# Fitting an antibody to the DNA-binding protein HU-beta

On the surface of the bacterial DNA-binding protein HU-beta, a helix ends in a short loop, bringing charged, polar and hydrophobic side chains close together. This was the patch covered by our binder, an antibody Fv. All structures and outcomes here came from computer prediction, and real binding may differ.

Target sequence: MNQRELAWQVAKQLDYNKADVEEIIDCFLRNITTAMAAGEKVRLVGFGIFETHNRAGREGRNPQTGEKIFIPETKTPAFIAGRVLKDAVKHTPQTETPPLS

Starting antibody: VH: DVQLQESGPSLVKPSQTLSLTCSVTGDSINSGSWSWIRKFPGNRLEYMGYVYYDGETFYNPSLKSRISITRDTSKNQYYLDLNSVTTEDTATYYCANGRHPYWGQGTLVTVSA VL: DIVLTQSPATLSVTPGNSVSLSCRASQSVFSLLHWYQQKSHESPRLLIKAASTLMSGIPSRFSGSGSGTDFTLSINSVETEDFGMYFCQQYLTPPRTFGGGTKLEIK

Modelled complex:
Amino acid sequence: MNQRELAWQVAKQLDYNKADVEEIIDCFLRNITTAMAAGEKVRLVGFGIFETHNRAGREGRNPQTGEKIFIPETKTPAFIAGRVLKDAVKHTPQTETPPLS
Amino acid sequence: DVQLQESGPSLVKPSQTLSLTCSVTGDSINSGSWSWIRKFPGNRLEYMGYVYYDGETFYNPSLKSRISITRDTSKNQYYLDLNSVTTEDTATYYCANGRHPYWGQGTLVTVSA
Amino acid sequence: DIVLTQSPATLSVTPGNSVSLSCRASQSVFSLLHWYQQKSHESPRLLIKAASTLMSGIPSRFSGSGSGTDFTLSINSVETEDFGMYFCQQYLTPPRTFGGGTKLEIK
């Protein structure tokens, strides 16, 4: 299931136009990106937390030459699943179920 | 100010096709989904299906291939056809919109010889 | 199909008392559950959407709670206008399905 298929499922469940829901979901994801880029956490109750982890700068090696190089500090996005989502996945039935649509 | 109104026969003989019309005023059927729901004697409700604004339909598998939901956007109406009816299809039939749930008043259809 | 089981089938209450109506789903519907009221000779009326959101114009004595498989409609201090049928409906998985209903009647 891709993003468009998910949007269309939501549109039918809630009786909205497909194009409108596509725009809403795109904007929703863009806002999560913007918040995380600003160092904010995005907490979705009953689902999980989007946050950014910092990795300190460190020394490494060029895999082509073996020379010492500096690997600068990086920010890595992460998702921390909540209890409700984890519990739902534990009880996933056999994978042969057809997609909704 | 959205209103839905069912119209059609109140008595249908077994093996015939039950045909109903839903007339919609105050909103356009070119947006959202437009549903048929029925209530049996004994107060059991069944969601029969819908036609979506782009013409896509969904039919409850319990009705198999007996059901058809169509529309005429120029009249702002949508329709239910239920083929090969039996006395078990006796019910009050409602048309309804899903997002802002507006329901028609309902029409009782009796299937009897 | 997701089966919704409502209990009790009939609930007799004296006006002024409080009641709770139960709806249980055969599998999780998260919070995608509606509560409807239907009085005699009327169409169903949406009371509560998405398990707990009270619709505009519905008295504050109505409330909904629950998620997953267990849901409750509560009516604090029942009034005579509240008697009738109450149905839950799930809208997660097509076809949408309704519970069998609870009849709220005067004791």
């Amino acid at each position: 299931m891709n993003q468009r298929e998910l949007a269309w499922q939501v549109a039918k469940q809630l009786d909205y136009n497909k194009a409108d829901v596509e725009e809403i979901i795109d904007c929703f994801l863009r806002n999560i990106t913007t918040a995380m880029a600003a160092g904010e956490k995005v907490r979705l109750v009953g689902f999980g937390i989007f946050e950014t982890h910092n990795r300190a700068g460190r020394e490494g090696r060029n895999p082509q030459t073996g020379e010492k190089i500096f690997i600068p500090e990086t920010k890595t996005p992460a998702f921390i699943a909540g209890r409700v989502l984890k519990d739902a996945v534990k009880h996933t039935p056999q994978t042969e179920t057809p997609p909704l649509s | 100010d959205v209103q839905l109104q069912e119209s059609g026969p109140s008595l249908v003989k077994p093996s015939q096709t039950l045909s109903l019309t839903c007339s919609v005023t105050g909103d356009s059927i070119n947006s959202g989904s437009w549903s048929w729901i029925r209530k049996f004697p004994g107060n059991r409700l069944e969601y029969m299906g819908y036609v979506y604004y782009d013409g896509e339909t969904f039919y409850n598998p319990s009705l198999k291939s007996r059901i058809s939901i169509t529309r005429d956007t120029s009249k702002n109406q949508y329709y239910l056809d239920l083929n090969s009816v039996t006395t078990e299809d006796t019910a009050t039939y409602y048309c309804a919109n899903g997002r802002h749930p507006y329901w028609g008043q309902g029409t009782l259809v009796t299937v009897s010889a | 199909d997701i089966v919704l089981t409502q209990s009790p089938a009939t609930l007799s209450v004296t006006p002024g008392n409080s009641v709770s109506l139960s709806c249980r789903a055969s599998q999780s519907v998260f919070s995608l559950l509606h509560w409807y009221q239907q009085k005699s000779h009327e169409s169903p009326r949406l009371l509560i959407k998405a398990a707990s959101t009270l619709m505009s114009g519905i008295p504050s004595r109505f409330s909904g709670s629950g998620s997953g498989t267990d849901f409750t409609l509560s009516i604090n201090s029942v009034e005579t206008e509240d008697f009738g049928m109450y149905f839950c409906q799930q809208y997660l998985t097509p076809p949408r399905t309704f519970g069998g209903g609870t009849k709220l009647e005067i004791k």

Residues marked HC (heavy chain) or LC (light chain) are the antibody's, and unmarked ones are the target's. Numbering runs sequentially along each chain. Each step was made on the current lead, initially the starting antibody, and compared with it.

## Step 1: HC G to Y at position 32

HC G32, in CDR-H1, only grazed D15 and N17. With tyrosine there, predicted binding was essentially unchanged, so the mutation was set aside. The model found no reliable pose to show what the ring did.

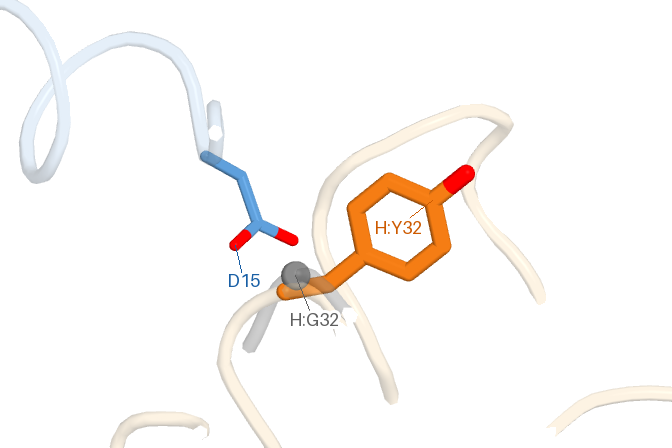
HC G to Y at position 32 beside D15, with the old side chain in gray, the new one in orange and the target in blue. Here and below, any dashes link polar atoms that lie close in one sampled model; a bond that most other predictions lack is treated as absent in the text.

## Step 2: HC Y to Q at position 53, LC L to F at position 92

HC Y53 lay against N17 and hydrogen-bonded to the K18 backbone, while the LC L92 backbone bonded to Q13. Replacing both was predicted to neither stabilize nor destabilize the complex. The pose was too uncertain to interpret, and the starting antibody stayed.

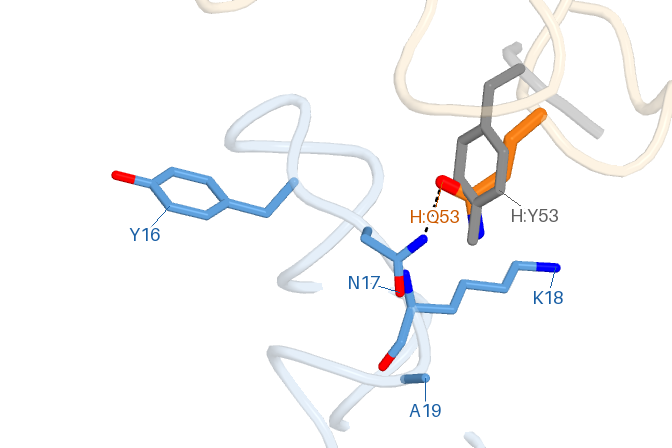
HC Y to Q at position 53, near Y16, N17 and K18.

## Step 3: HC Y to L at position 53, LC Y to M at position 91 and R to F at position 96

Besides HC Y53, this step changed two CDR-L3 residues: LC Y91, which rested on L14, and LC R96, which bonded to the Q13 backbone. The variant was expected to be a weaker binder and was dropped. No dependable pose emerged, but losing side chains that donate hydrogen bonds may have hurt.

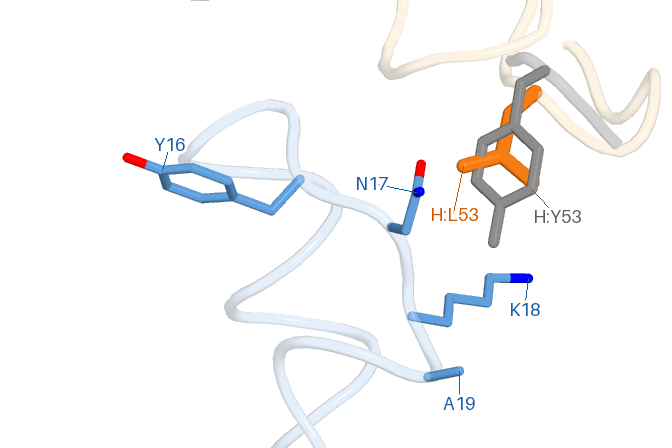
HC Y to L at position 53, overlaid on the earlier pose near N17 and K18.

## Step 4: HC G to Y at position 32 and G to F at position 98

HC G32 skimmed the target loop, and HC G98, in CDR-H3, made a backbone hydrogen bond to D15. Together, the mutations were predicted to stabilize the complex greatly, and this design became the current lead.

HC Y32 packed against D15, and HC F98 against L14 and D15. New hydrogen bonds linked HC N97 to D15, HC Y52 to the A11 backbone and LC R96 to the K12 backbone. Since the tyrosine alone had made little difference, the phenylalanine appeared decisive, perhaps by covering hydrophobic L14, though it may have needed its partner.

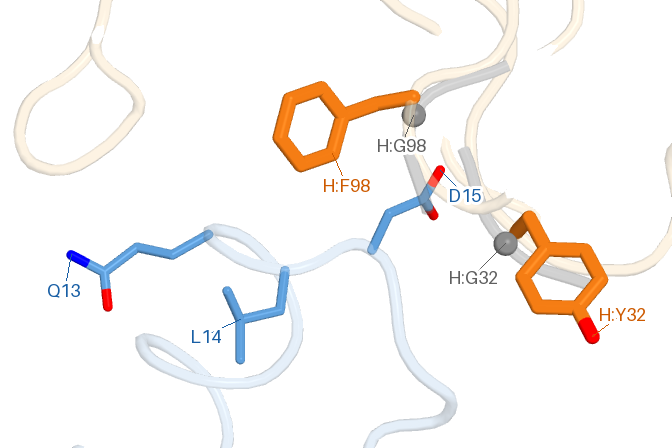
HC G to F at position 98 and G to Y at position 32, beside L14 and D15.

## Step 5: HC Y to D at position 32 and F to L at position 98

These two rings covered L14 and D15. Exchanging them gave what was expected to be a much weaker binder, which was discarded. The pose was unreliable, but aspartate could have repelled D15, and leucine offers less packing surface than phenylalanine.

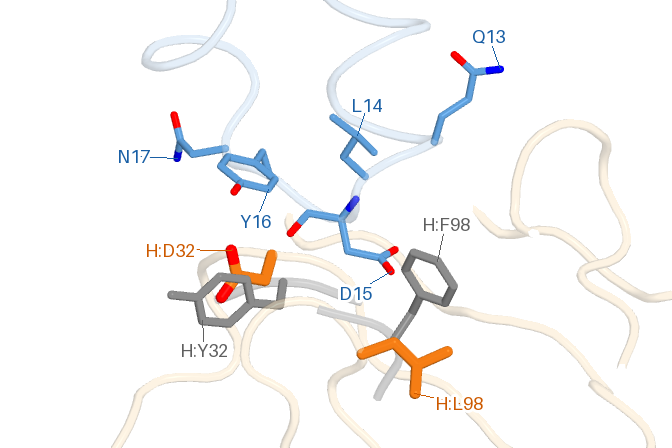
HC F to L at position 98 and Y to D at position 32, around L14 and D15.

## Step 6: LC L to G at position 92 and R to K at position 96

LC L92 held Q13 through its own backbone, and LC R96 bonded to the backbones of K12 and Q13. The pair of mutations was predicted to stabilize the complex and was carried forward.

LC G92 only brushed Q13, and LC K96 kept the Q13 bond alone. LC F30 gained packing on G46 and F47 and HC Y53 bonded to N17, while HC F98 left D15 and HC Y52 lost its A11 bond. Smaller side chains may have let the antibody settle differently.

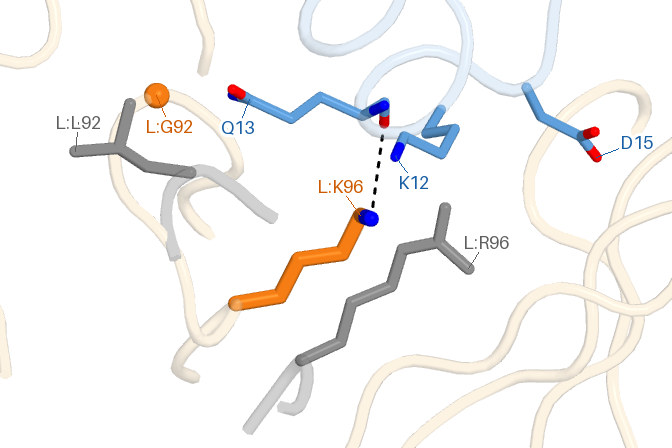
LC R to K at position 96 and L to G at position 92, near K12 and Q13.

## Step 7: LC P to D at position 94

LC P94 sat against Q13. The aspartate variant was expected to be a stronger binder and took over as the current lead. LC D94 hardly touched Q13, but HC Y50 now packed on K12 and HC Y52 on A11. The benefit was probably indirect, perhaps because removing a rigid proline let the loop relax.

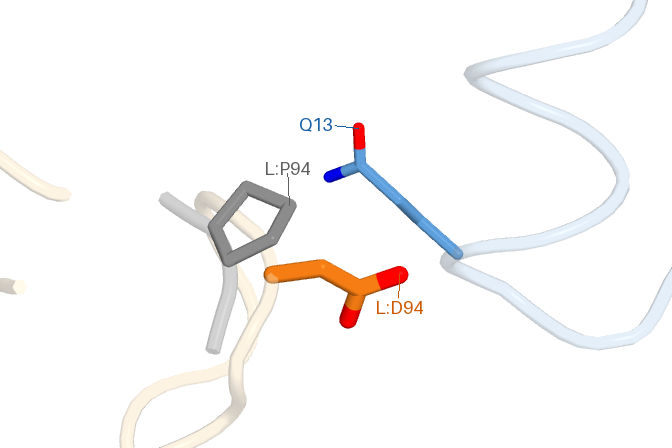
LC P to D at position 94, next to Q13.

## Step 8: HC Y to G at position 32 and F to G at position 98

HC Y32 lay on D15 and HC F98 on L14. Restoring both glycines was predicted to destabilize the complex severely, and the rings stayed. The glycines scarcely reached D15, and the side-chain bonds to it from HC S33 and HC N97 disappeared. Despite a few gains elsewhere, this suggested that the rings also helped position their polar neighbors.

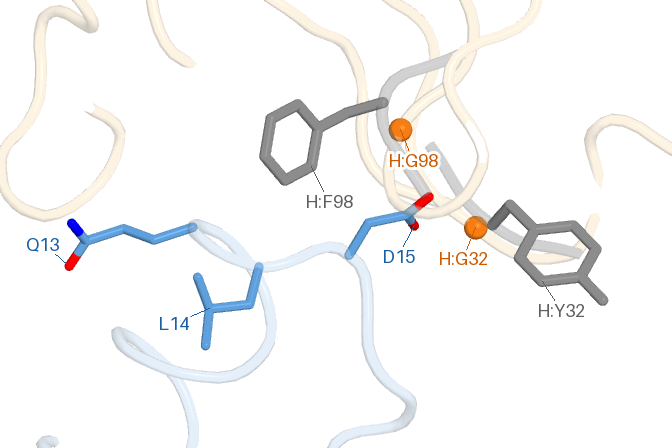
HC F to G at position 98 and Y to G at position 32, beside L14 and D15.

## Step 9: HC Y to F at position 32, LC T to R at position 93

HC Y32 packed on D15, while LC T93 lightly touched Q13. This variant was expected to be a far weaker binder and was not kept.

HC F32 actually reached more of the loop, from D15 to N17, and LC R93 found no lasting partner. However, HC Y50 lost K12, HC Y52 lost A11 and HC Y53 lost its N17 bond. Either the missing hydroxyl or the added charge could have shifted the fit.

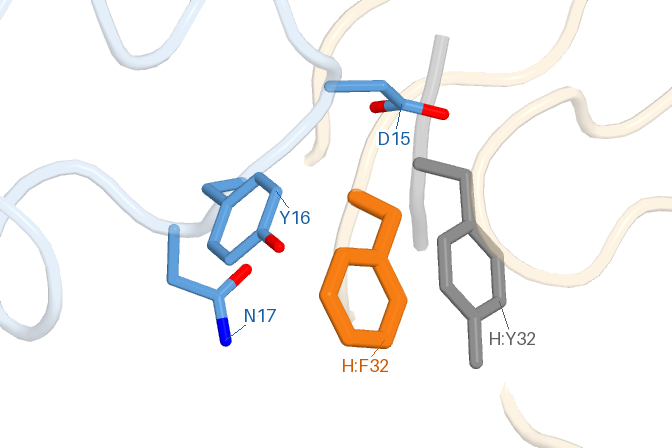
HC Y to F at position 32, against D15, Y16 and N17.

## Step 10: HC Y to D at position 50, LC F to L at position 30 and D to Y at position 94

HC Y50 rested on K12, LC F30 covered G46 and F47, and LC D94 grazed Q13. A large destabilization of the complex was predicted, leaving the current lead in place. Without a trustworthy pose, the loss of two packing rings was only a plausible explanation.

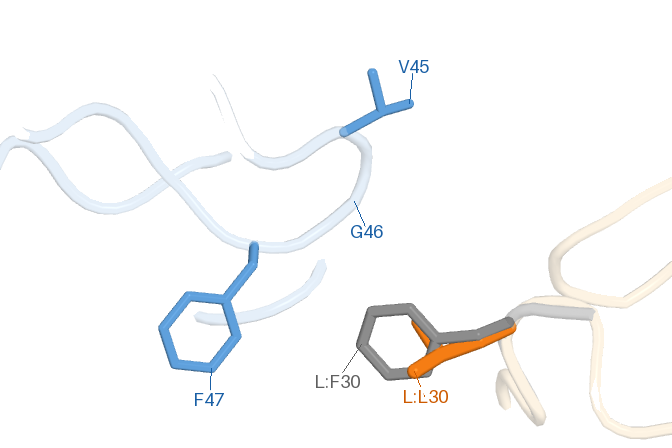
LC F to L at position 30, overlaid on the earlier pose near G46 and F47.

## Step 11: HC Y to F at position 52, LC K to R at position 96

HC Y52 packed against A11, K12 and K18 and bonded to the Y16 backbone, while LC K96 bonded to the Q13 backbone. The result was expected to be a weaker binder and was passed over.

HC F52 kept the packing but, lacking a hydroxyl, lost the bond. LC R96 added a bond to the K12 backbone, and HC Y53 lost its N17 bond. The hydroxyl probably mattered, though arginine may have shared the cost.

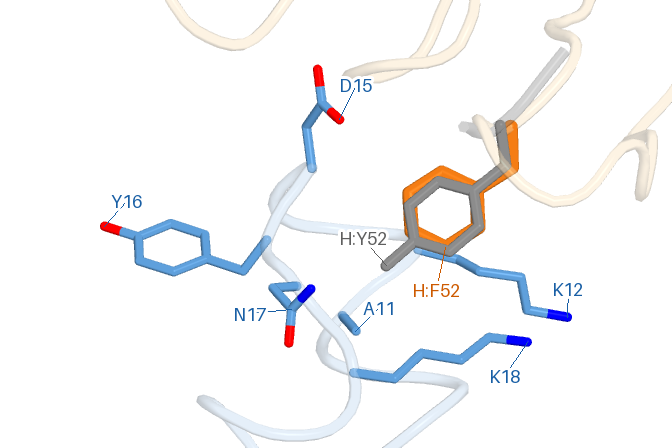
HC Y to F at position 52, among A11, K12, Y16 and K18.

## Step 12: HC Y to M at position 52, LC D to Y at position 94

HC Y52 spanned the helix and loop, whereas LC D94 sat at the edge of Q13. These mutations were predicted to destabilize the complex sharply and were abandoned.

HC M52 retained K12 and K18 but lost A11 and the Y16 bond. LC Y94 and HC F58 packed on K12 as HC Y32 slipped off D15. Extra contact with K12 apparently could not replace a grip on the loop.

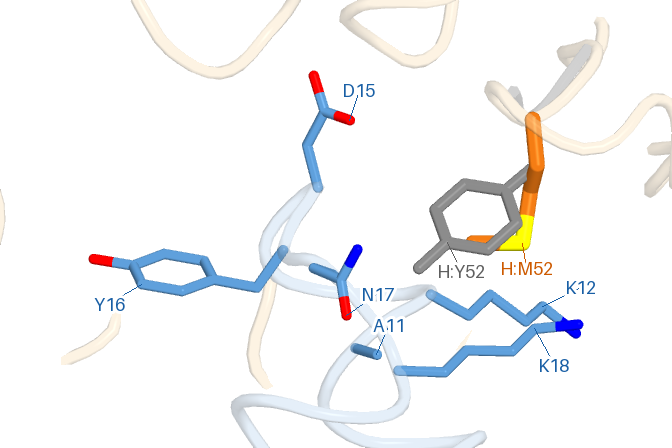
HC Y to M at position 52, among A11, K12, Y16 and K18.

## Step 13: HC I to K at position 29, S to V at position 31 and E to D at position 56

HC I29 and HC S31 had no persistent target contact, and HC E56 formed salt bridges with K12 and K18. The triple mutant was expected to be a stronger binder, making it the current lead.

The shorter HC D56 packed against K12 and kept only that salt bridge. HC K29 stayed clear of the target, and HC V31 brushed D15. HC Y32 gained a backbone bond to D15 and spread over Y16 and N17, while HC Y53 gave up its N17 packing and K18 bond. CDR-H1 may have seated better, but no single mutation could be credited.

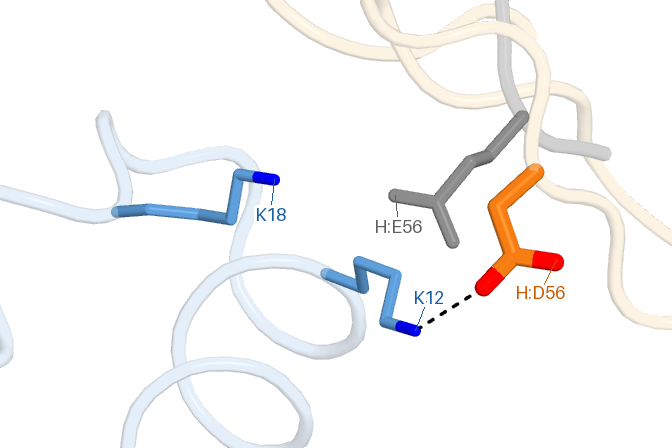
HC E to D at position 56, near K12 and K18.

## Step 14: HC Y to R at position 32

HC Y32 now lay across D15, Y16 and N17, with a backbone bond to D15. Arginine was predicted to destabilize the complex, so tyrosine remained. HC R32 kept the bond but lost N17 and formed no salt bridge with D15. A flat ring seemed to suit this surface better than a flexible, charged chain.

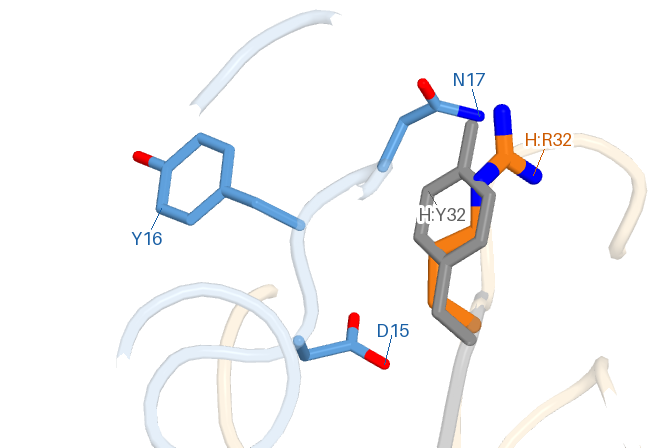
HC Y to R at position 32, against D15, Y16 and N17.

## Step 15: HC Y to H at position 50

HC Y50 packed against K12. With histidine, the antibody was expected to be a weaker binder, and the current lead stood. The smaller ring hardly reached K12. That lost packing likely outweighed a new salt bridge from HC D54 to K12 and a bond from HC R99 to the L14 backbone.

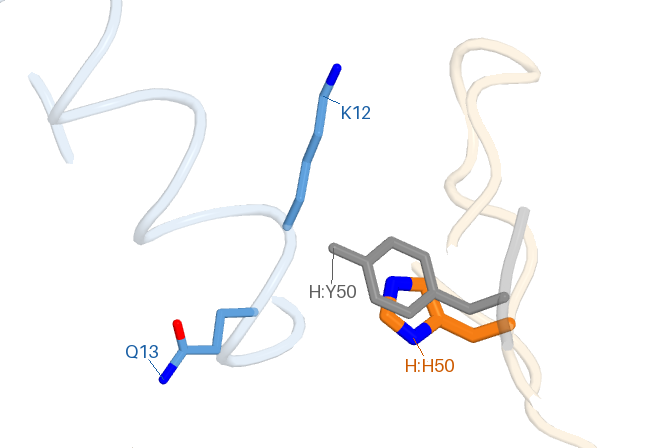
HC Y to H at position 50, near K12 and Q13.

## The final design

The best design came from step 13 and carried the mutations of steps 4, 6, 7 and 13. It had a confidently modelled interface and was expected to be a much stronger binder than the starting antibody.

Final antibody: VH: DVQLQESGPSLVKPSQTLSLTCSVTGDSKNVYSWSWIRKFPGNRLEYMGYVYYDGDTFYNPSLKSRISITRDTSKNQYYLDLNSVTTEDTATYYCANFRHPYWGQGTLVTVSA VL: DIVLTQSPATLSVTPGNSVSLSCRASQSVFSLLHWYQQKSHESPRLLIKAASTLMSGIPSRFSGSGSGTDFTLSINSVETEDFGMYFCQQYGTDPKTFGGGTKLEIK

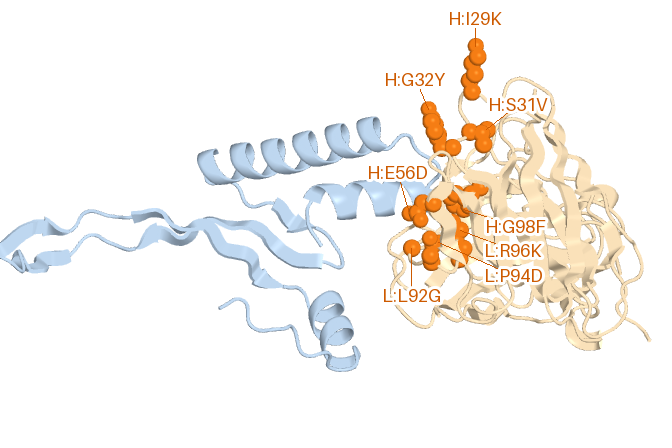
The final complex, with the target in pale blue, the antibody in pale orange and the mutated side chains as orange spheres.

## What this target wants from a binder

The predictions favored aromatic cover around a polar center. D15 was that center, with hydrogen bonds from HC S33 and HC N97 and a salt bridge from HC R99. Around it, HC Y32 lay along the loop, HC F98 and LC Y91 covered L14, and LC F30 reached G46 and F47.

The target's lysines suited both rings and acids: HC Y50 and HC D56 for K12, HC D54 for K18, and HC Y52 for both, with its hydroxyl available to the loop backbone. In CDR-L3, the favored combination was small LC G92 and LC D94, with LC K96 bonding to the Q13 backbone.

The predictions argued against shrinking the rings at HC positions 50, 52 and 98 or putting a charge at HC position 32. Variants that removed a hydroxyl from HC Y32 or HC Y52, or added bulk at LC positions 93 and 94, also fared worse, although those mutations were never tested alone.